Designing a minibinder against a KTSC domain-containing protein

The target is a KTSC domain-containing protein from Burkholderiaceae.

Target sequence: MQPYRNVAGNSGVTAFEILRDGIRVRFADGRTYLYTYRESGRTHVEQMKQRARAGRGLSSYISQTHVPYADKTDRRHD

Starting binder sequence: MDMRLLALLLSEEESEKVIQFFMNLLEILFDIEDRMEERFGDSERGKRAIARFKAFIDFVMEEQDDFLEARAEKRRRQQ

Co-folded model of the target and the binder:
């Protein structure tokens, strides 16, 4: 994953990964969510990619537009 | 219009409607861009027109971001 710039300094997103048909987003609590064209919709995924690359507005977009995710993984280590 | 001021003035119900409006609008704009790419993407004139339309989409997304950011800030201050 690449780090999320967090230009405004107030985002709960820490990292993201651009995928061919989706985007994976890691949050400060360690959880990671997968959003895909099929489950989340192409419009959501492309808007999320644009915000992720810009380092701004991604968390607010996800929470306020209620983007459905395809998968969720908890932070589990060891 | 100042989307930040609008976010401060609106009720929660009205804000949800504005969010839905932006979502519906952007879905249409992305569909139009796809059709432009399909029909006009091979010509230089077509490529320039598509680039200008993409700039309009970017403008709309920036307005949406201003609204969402201001609303998120308002909700944090009310906690």
């Amino acid at each position: 994953m690449q780090p999320y710039r967090n230009v405004a300094g107030n985002s709960g997103v820490t990292a993201f990964e651009i995928l061919r048909d989706g985007i994976r987003v890691r949050f400060a609590d360690g959880r990671t969510y997968l959003y895909t064209y099929r489950e989340s919709g192409r419009t959501h995924v492309e808007q999320m990619k644009q915000r992720a690359r810009a380092g701004r507005g991604l968390s607010s977009y996800i929470s306020q537009t209620h983007v459905p995710y395809a998968d969720k993984t908890d932070r589990r280590h060891d | 219009m100042d989307m930040r001021l609008l976010a401060l003035l609106l009720s929660e119900e009205e804000s949800e409607k504005v969010i839905q409006f932006f979502m519906n609008l952007l879905e249409i704009l992305f569909d139009i861009e796809d059709r432009m790419e399909e029909r006009f993407g091979d010509s230089e004139r077509g490529k320039r027109a598509i680039a200008r339309f993409k700039a309009f989409i970017d403008f709309v997304m920036e307005e949406q971001d201003d609204f969402l950011e201001a609303r998120a800030e308002k909700r944090r201050r009310q906690q």

Every structure and every verdict on binding here comes from computation, not from experiment.

1. What happens when Asp65, in the binder's third helix, changes to Thr? Predicted affinity is much higher. Asp65 forms a salt bridge with target Arg51, whereas Thr65 hydrogen-bonds to that arginine and also rests against Arg56 in a target loop. Elsewhere, binder Leu26 meets target Gln47, the backbone of binder Met61 bonds to Arg51, and binder Glu69 bonds to target Ser60. With both a hydroxyl and a methyl group, threonine probably seats the helix better than a carboxylate does. This variant becomes the incumbent, the best design so far and the base for further changes.

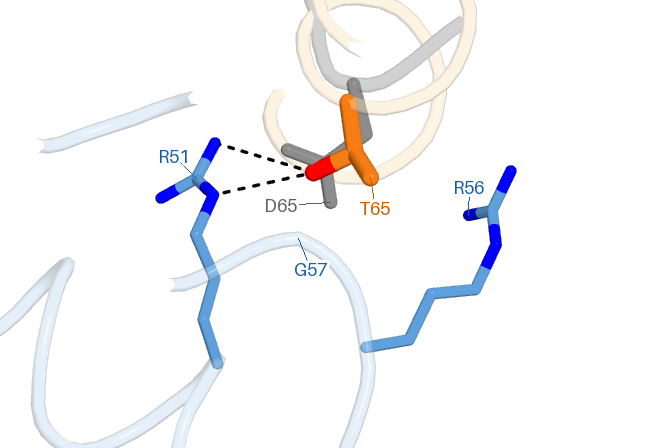
Asp65 to Thr beside target Arg51, Arg56 and Gly57, with the old side chain gray, the new one orange and target residues blue. Each close-up shows one of several predicted models, with close polar atoms joined by dashes; the description keeps to bonds found in a majority of the models.

2. How does the binder fare with Glu16 to Gly, Leu68 to Arg, Glu69 to Gln and Arg71 to Glu? It ranks far lower, and no reliable binding mode emerges. In the incumbent, Leu68 lies against target Ser60, Tyr61 and Gln64, Glu69 bonds to Ser60, and Arg71 bonds to Gln64. Altering all three may disrupt this patch, and glycine could loosen the second helix, but the effects cannot be separated.

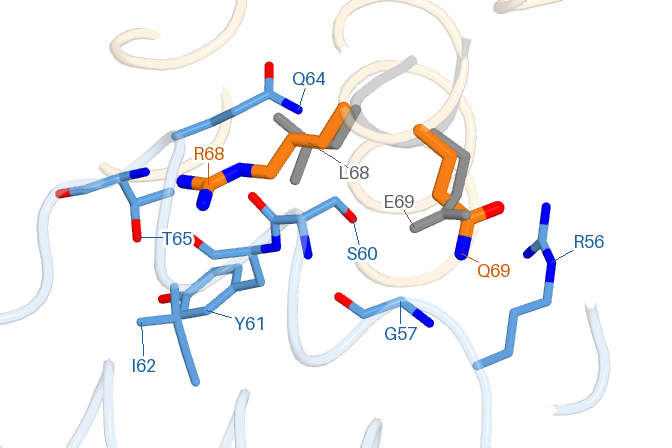
Leu68 to Arg and Glu69 to Gln, overlaid on the incumbent's pose near target Ser60, Tyr61 and Gln64.

3. What does Arg71 to Leu do on its own? Computed binding goes down sharply. Arg71 both hydrogen-bonds to target Gln64 and lies against it, while leucine only grazes it. Binder Ala72 and Arg75 pick up contacts with that glutamine, but the bond to it from the binder's Leu68 backbone disappears, as does the one from Glu69 to target Ser60. In this sequence context, arginine seems to help hold the neighboring turn in place.

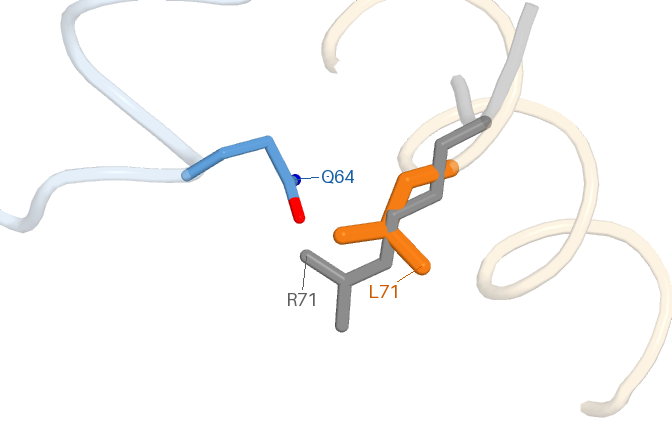
Arg71 to Leu next to target Gln64.

4. Suppose Phe30 goes to Tyr, Glu69 to Asp, Arg71 to Met and Ala72 to Val: what follows? The set is predicted to be strongly deleterious, and the binder's placement becomes uncertain. Phe30, in the second helix, had covered target Thr43 and Gln47. Methionine cannot reproduce the arginine's hydrogen bond to target Gln64, and aspartate may be too short to reach target Ser60, though no single change can be blamed.

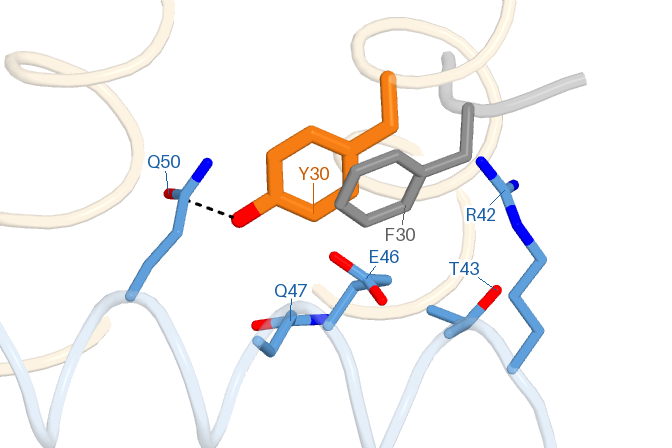
Phe30 to Tyr near target Thr43, Glu46 and Gln47.

5. Where do Glu16 to Lys, Leu68 to Met, Glu69 to Asp and Arg71 to Leu leave the design? It ranks far below the incumbent. Met68 keeps leucine's contacts with target Tyr61 and Gln64 but not Ser60, and Asp69 trades the Ser60 hydrogen bond for a salt bridge with target Arg56. Leu71 only brushes Gln64, Lys16 has no stable partner, and the binder's Met61 backbone releases target Arg51. The new charge pair apparently cannot offset the combined losses.

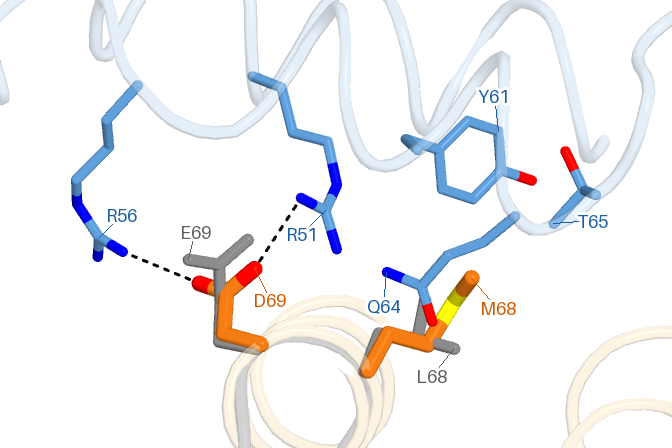
Leu68 to Met and Glu69 to Asp near target Arg56, Tyr61 and Gln64, with the old binder overlaid on the variant's pose.

6. What is the effect of Glu69 to Pro? Predicted affinity is lower. The hydrogen bond to target Ser60 vanishes, proline makes no lasting contact, and the binder docks differently. Proline also lacks the backbone NH that a helix needs, so the cost may reflect a distorted third helix as well as the missing glutamate.

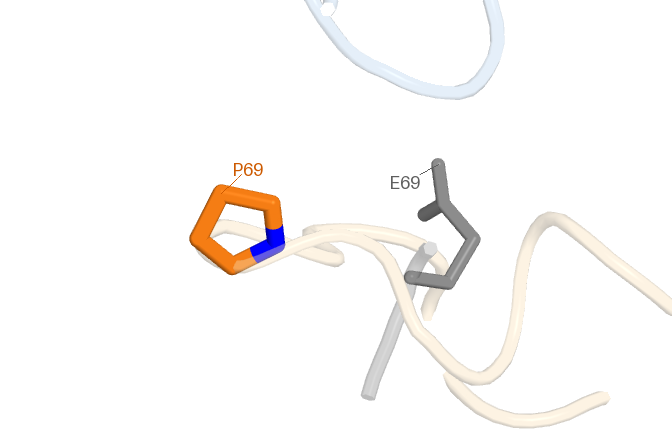
Glu69 to Pro, with the old binder overlaid on the variant's pose.

7. How do Glu27 to Trp, Asp34 to Gln, Glu69 to Ala and Arg76 to Lys work together? Computed binding drops steeply, with no dependable model of the complex. Glu27 and Arg76 had only skimmed target Thr43 and Asn10, but Asp34 had a salt bridge with target Arg42 and Glu69 a hydrogen bond to target Ser60. Removing both of these acids is a plausible cause, as is crowding by tryptophan.

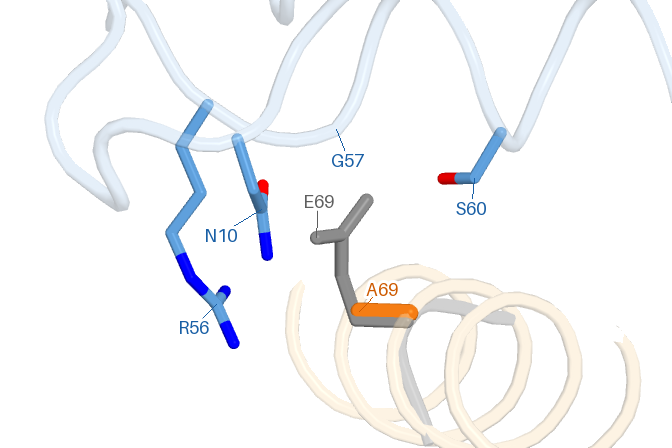
Glu69 to Ala, overlaid on the incumbent's pose near target Arg56, Gly57 and Ser60.

8. What comes of Lys17 to Ile, Phe30 to Trp, Met61 to Asp and Ala72 to Glu? The variant ranks much lower, and the binder takes another position. Residue 30 leaves target Thr43 and Gln47 for Gln50, Ala54 and Arg56. Met61 had lain across target Gln47 and Gln50, whereas Asp61 pairs with target Arg51. Neither Ile17 nor Glu72 engages the target steadily. A larger ring together with the loss of methionine's nonpolar surface may spoil the original fit.

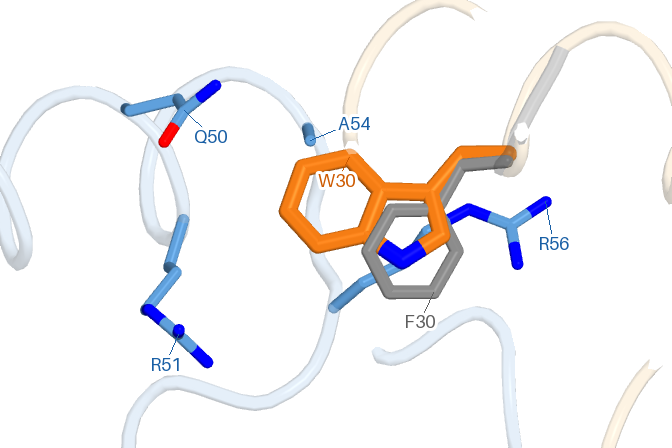
Phe30 to Trp near target Gln50, Ala54 and Arg56, with the old binder overlaid on the variant's pose.

9. What about Ile19 to Val, in the binder's second helix? This change is predicted to be deleterious. Both side chains make only glancing contact with target Gln64 and Thr65, so the contacts do not explain the decline.

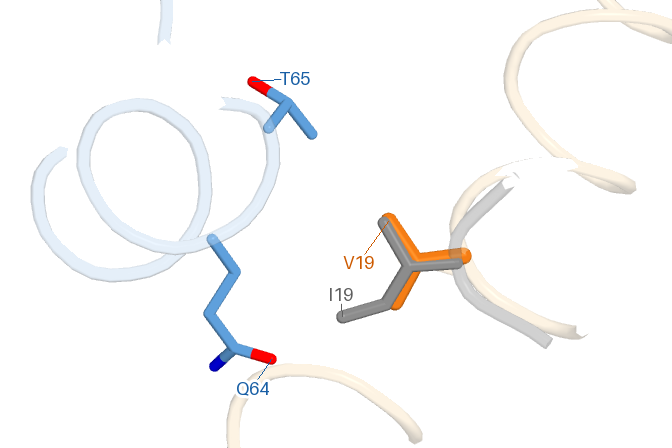
Ile19 to Val beside target Gln64 and Thr65.

10. How does the design respond to Ile19 to Leu, Leu26 to Glu, Asp34 to Glu and Arg71 to Lys? Predicted affinity is far lower, and the docking is unresolved. Three changes are conservative, although they could alter how residue 34 reaches target Arg42 and how residue 71 reaches target Gln64. Glu26 puts a charge where leucine had nestled against target Gln47, making it a reasonable but unproven suspect.

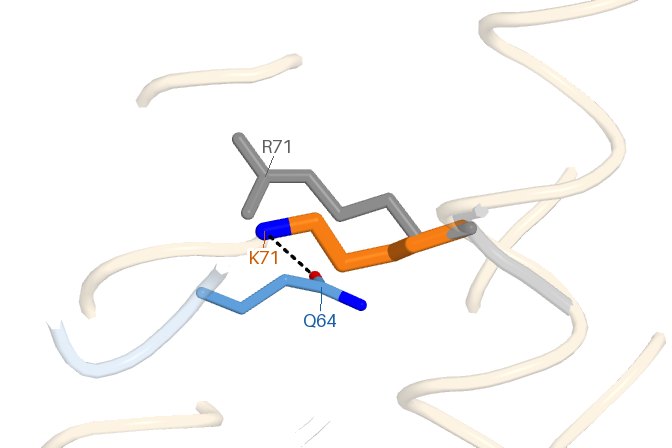
Arg71 to Lys next to target Gln64.

11. What results from Phe30 to Tyr, Glu44 to Pro, Phe53 to Thr and Thr65 to Asp? Computed binding falls a long way. Tyr30 still covers target Thr43 and Gln47, and Asp65 restores the salt bridge with target Arg51. Binder Glu16 and Met23 gain contacts with target His66 and Thr43, but three links break: binder Met61 to Arg51, binder Asp66 to target Arg56, and binder Glu69 to target Ser60. This largely undoes the gains of the first variant. Positions 44 and 53 have no steady hold on the target, though proline and the lost aromatic ring could unsettle the binder's fold.

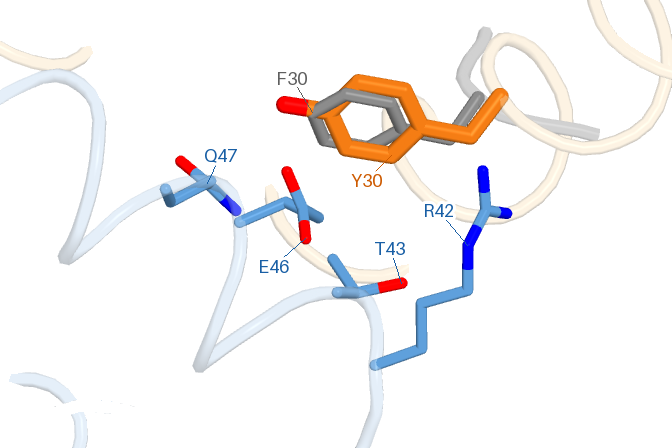
Phe30 to Tyr with target Arg42, Thr43, Glu46 and Gln47.

12. What does the third helix make of Glu62 to Pro? The change is predicted to be highly deleterious. Glu62 has just a light contact with target Arg56, and proline has no persistent one. The backbone of neighboring binder Met61 also loses its hydrogen bond to target Arg51, which suggests that proline deforms the helix where it meets the target.

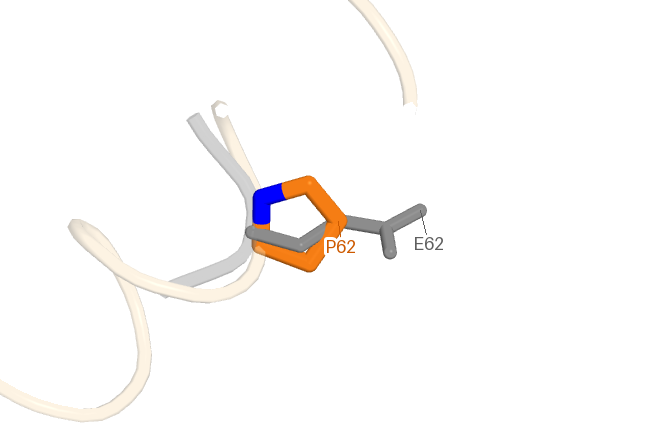
Glu62 to Pro in the binder.

13. Which way does Leu68 to Gln move the design? Computed binding goes up substantially. Like leucine, glutamine sits against target Tyr61 and Gln64 and keeps the backbone hydrogen bond to the latter, although it no longer touches Ser60. Binder Ile19 now settles against target Gln64 and binder Glu69 against target Gly57, while the binder's own Gln64 lets go of target Arg51. An unbranched, neutral, polar side chain may suit this partly polar patch and let its neighbors fit more closely. This variant is the new incumbent.

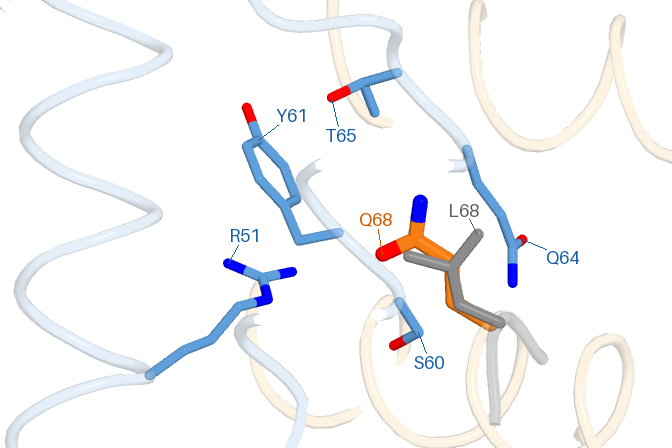
Leu68 to Gln among target Ser60, Tyr61, Gln64 and Thr65.

14. What happens if Asp66 changes to Lys? The charge reversal is predicted to be neutral. Aspartate forms a salt bridge with target Arg56, while lysine finds no regular partner. The bridge therefore seems to contribute little, perhaps because water competes for it. The incumbent stays, keeping Asp66.

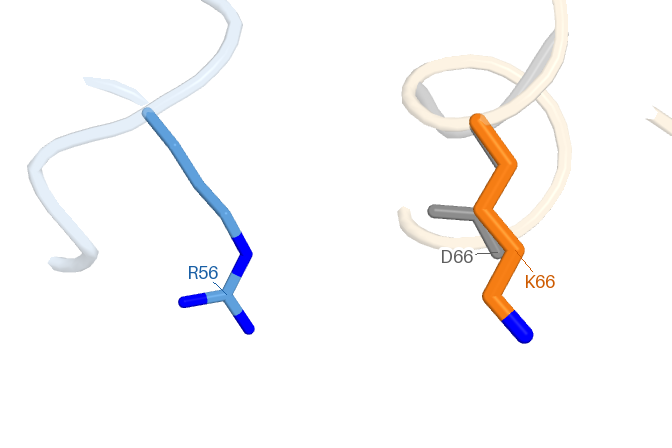
Asp66 to Lys near target Arg56.

15. How do Glu16 to Lys, Phe30 to Leu, Arg45 to Glu and Arg71 to Leu turn out? Together they are predicted to be beneficial. Leu30 touches only target Thr43, where phenylalanine also reached Glu46 and Gln47, and neither Lys16 nor Glu45 holds the target. Leu71 gives up arginine's hydrogen bond but stays against target Gln64, to which binder Gln68 adds a side-chain hydrogen bond. Binder Asp58 gains a bond to target Gln50, while the binder's Met61 backbone loses its bond to target Arg51. Gln68 may be taking over the arginine's polar role, which would explain why Leu71 is tolerated here after its cost in the third variant. No one change can be credited, and all four pass into the new incumbent.

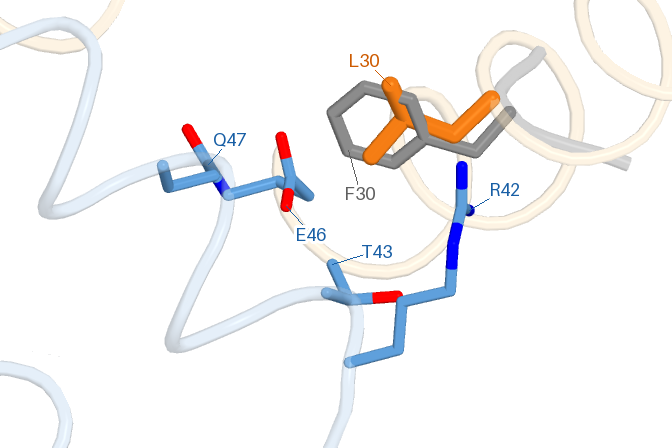
Phe30 to Leu beside target Arg42, Thr43, Glu46 and Gln47.

16. What follows from Glu27 to Asp, Glu62 to Lys, Gln68 to Lys and Glu69 to Asn? The variant ranks far lower and has no convincing pose. In the incumbent, Glu62 bonds to target Gln50 and pairs with target Arg56, Gln68 grips target Gln64, and Glu69 contacts target Gly57 and Ser60. Bringing two lysines toward an arginine-bearing surface while stripping away acids plausibly causes repulsion.

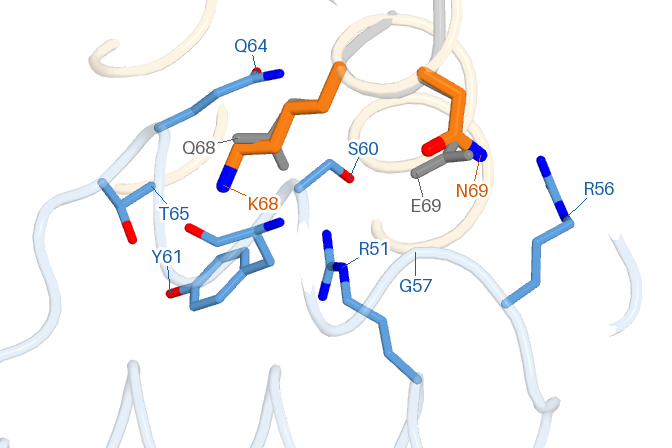
Gln68 to Lys and Glu69 to Asn, overlaid on the incumbent's pose near target Arg56, Ser60, Tyr61 and Gln64.

17. And what of Met23 to Asn, Glu62 to Pro, Glu69 to Gln and Ala72 to Arg? Predicted affinity is much lower, with no trustworthy placement of the binder. Met23 had fitted against target His44, Tyr61 and Thr65, a site that short, polar asparagine probably fills poorly. Pro62 was already costly by itself in an earlier incumbent, however, so the other changes cannot be judged individually.

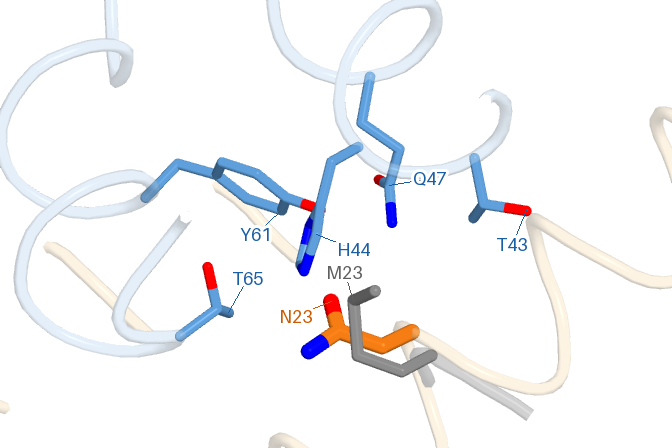
Met23 to Asn, overlaid on the incumbent's pose near target His44, Tyr61 and Thr65.

18. What is the outcome of Asp34 to Tyr, Met61 to Glu, Glu62 to Asp and Glu69 to Gln? Computed binding goes down heavily, and the complex cannot be modelled with confidence. Tyrosine cannot form the salt bridge to target Arg42, and Glu61 places a charge where methionine lay over target Gln47 and Gln50. The changes at 62 and 69 may also weaken bonds to target Gln50, Arg56 and Ser60. Any of these could contribute.

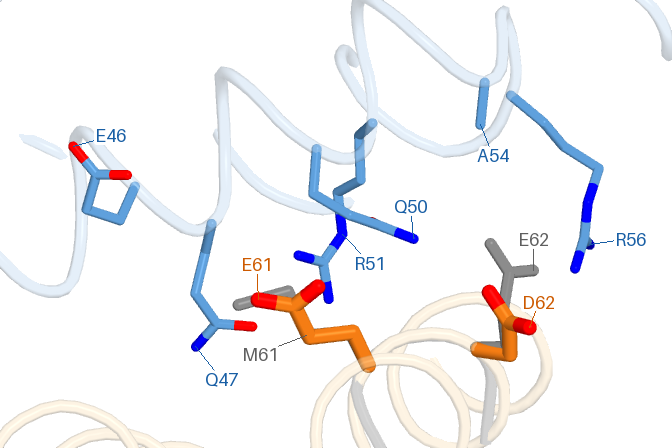
Met61 to Glu and Glu62 to Asp, overlaid on the incumbent's pose near target Gln47, Gln50, Arg51 and Arg56.

19. What does Lys47 to Arg do in the binder's third helix? Predicted affinity is essentially unchanged. Neither side chain is in steady contact with the target, and the positive charge is preserved, so little effect would be expected. The incumbent keeps Lys47.

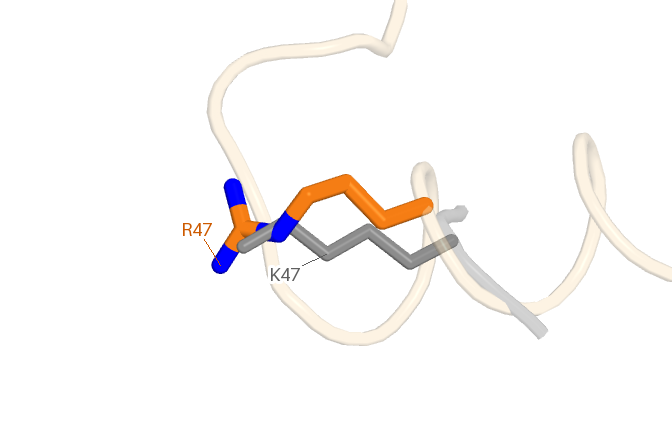
Lys47 to Arg in the binder.

The best design overall is variant 15, which ranks far above the start and has a confidently predicted interface. It carries Asp65 to Thr, Leu68 to Gln, Glu16 to Lys, Phe30 to Leu, Arg45 to Glu and Arg71 to Leu.

Final binder sequence: MDMRLLALLLSEEESKKVIQFFMNLLEILLDIEDRMEERFGDSEEGKRAIARFKAFIDFVMEEQTDFQEALAEKRRRQQ

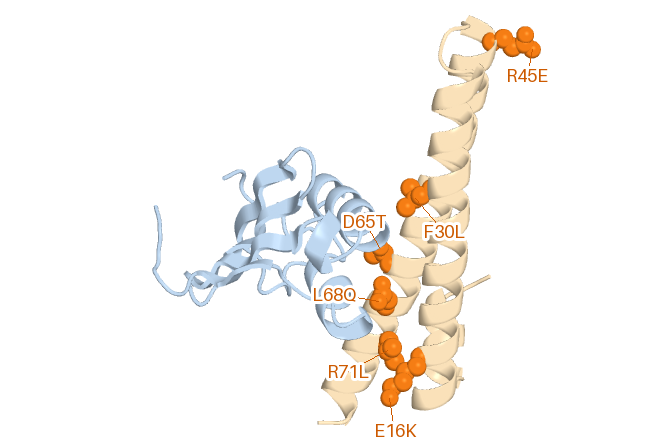
The whole final complex, with the target pale blue, the binder pale orange and side chains that differ from the start as orange spheres.

The predictions favor a binder that presents two intact helices to this target. The clearest preferences are for neutral, polar side chains in the third helix: Thr65 against target Arg51 and Arg56, and Gln68 against target Tyr61 and Gln64. Leu71 fits beside target Gln64 in a design with Gln68, whereas arginine is preferred there in the earlier Leu68 design.

The favored design also keeps nonpolar side chains at Ile19 for target Gln64, Met23 for target His44, Tyr61 and Thr65, Leu26 and Leu30 for target Gln47 and Thr43, and Met61 for target Gln47 and Gln50. Acids supply polar links: Asp34 to target Arg42, Asp58 to target Gln50, Glu62 to target Gln50 and Arg56, and Glu69 to target Ser60. Support for most of these comes from modelled contacts and combined changes, so it is less direct.

The predictions argue against proline at binder positions 62 and 69, valine at 19 and, more tentatively, charge at 26 or 61 and tryptophan at 30. They also discourage collecting salt bridges for their own sake, since the one at binder position 66 appears dispensable and the one at 65 is outranked by threonine's hydrogen bond and close packing.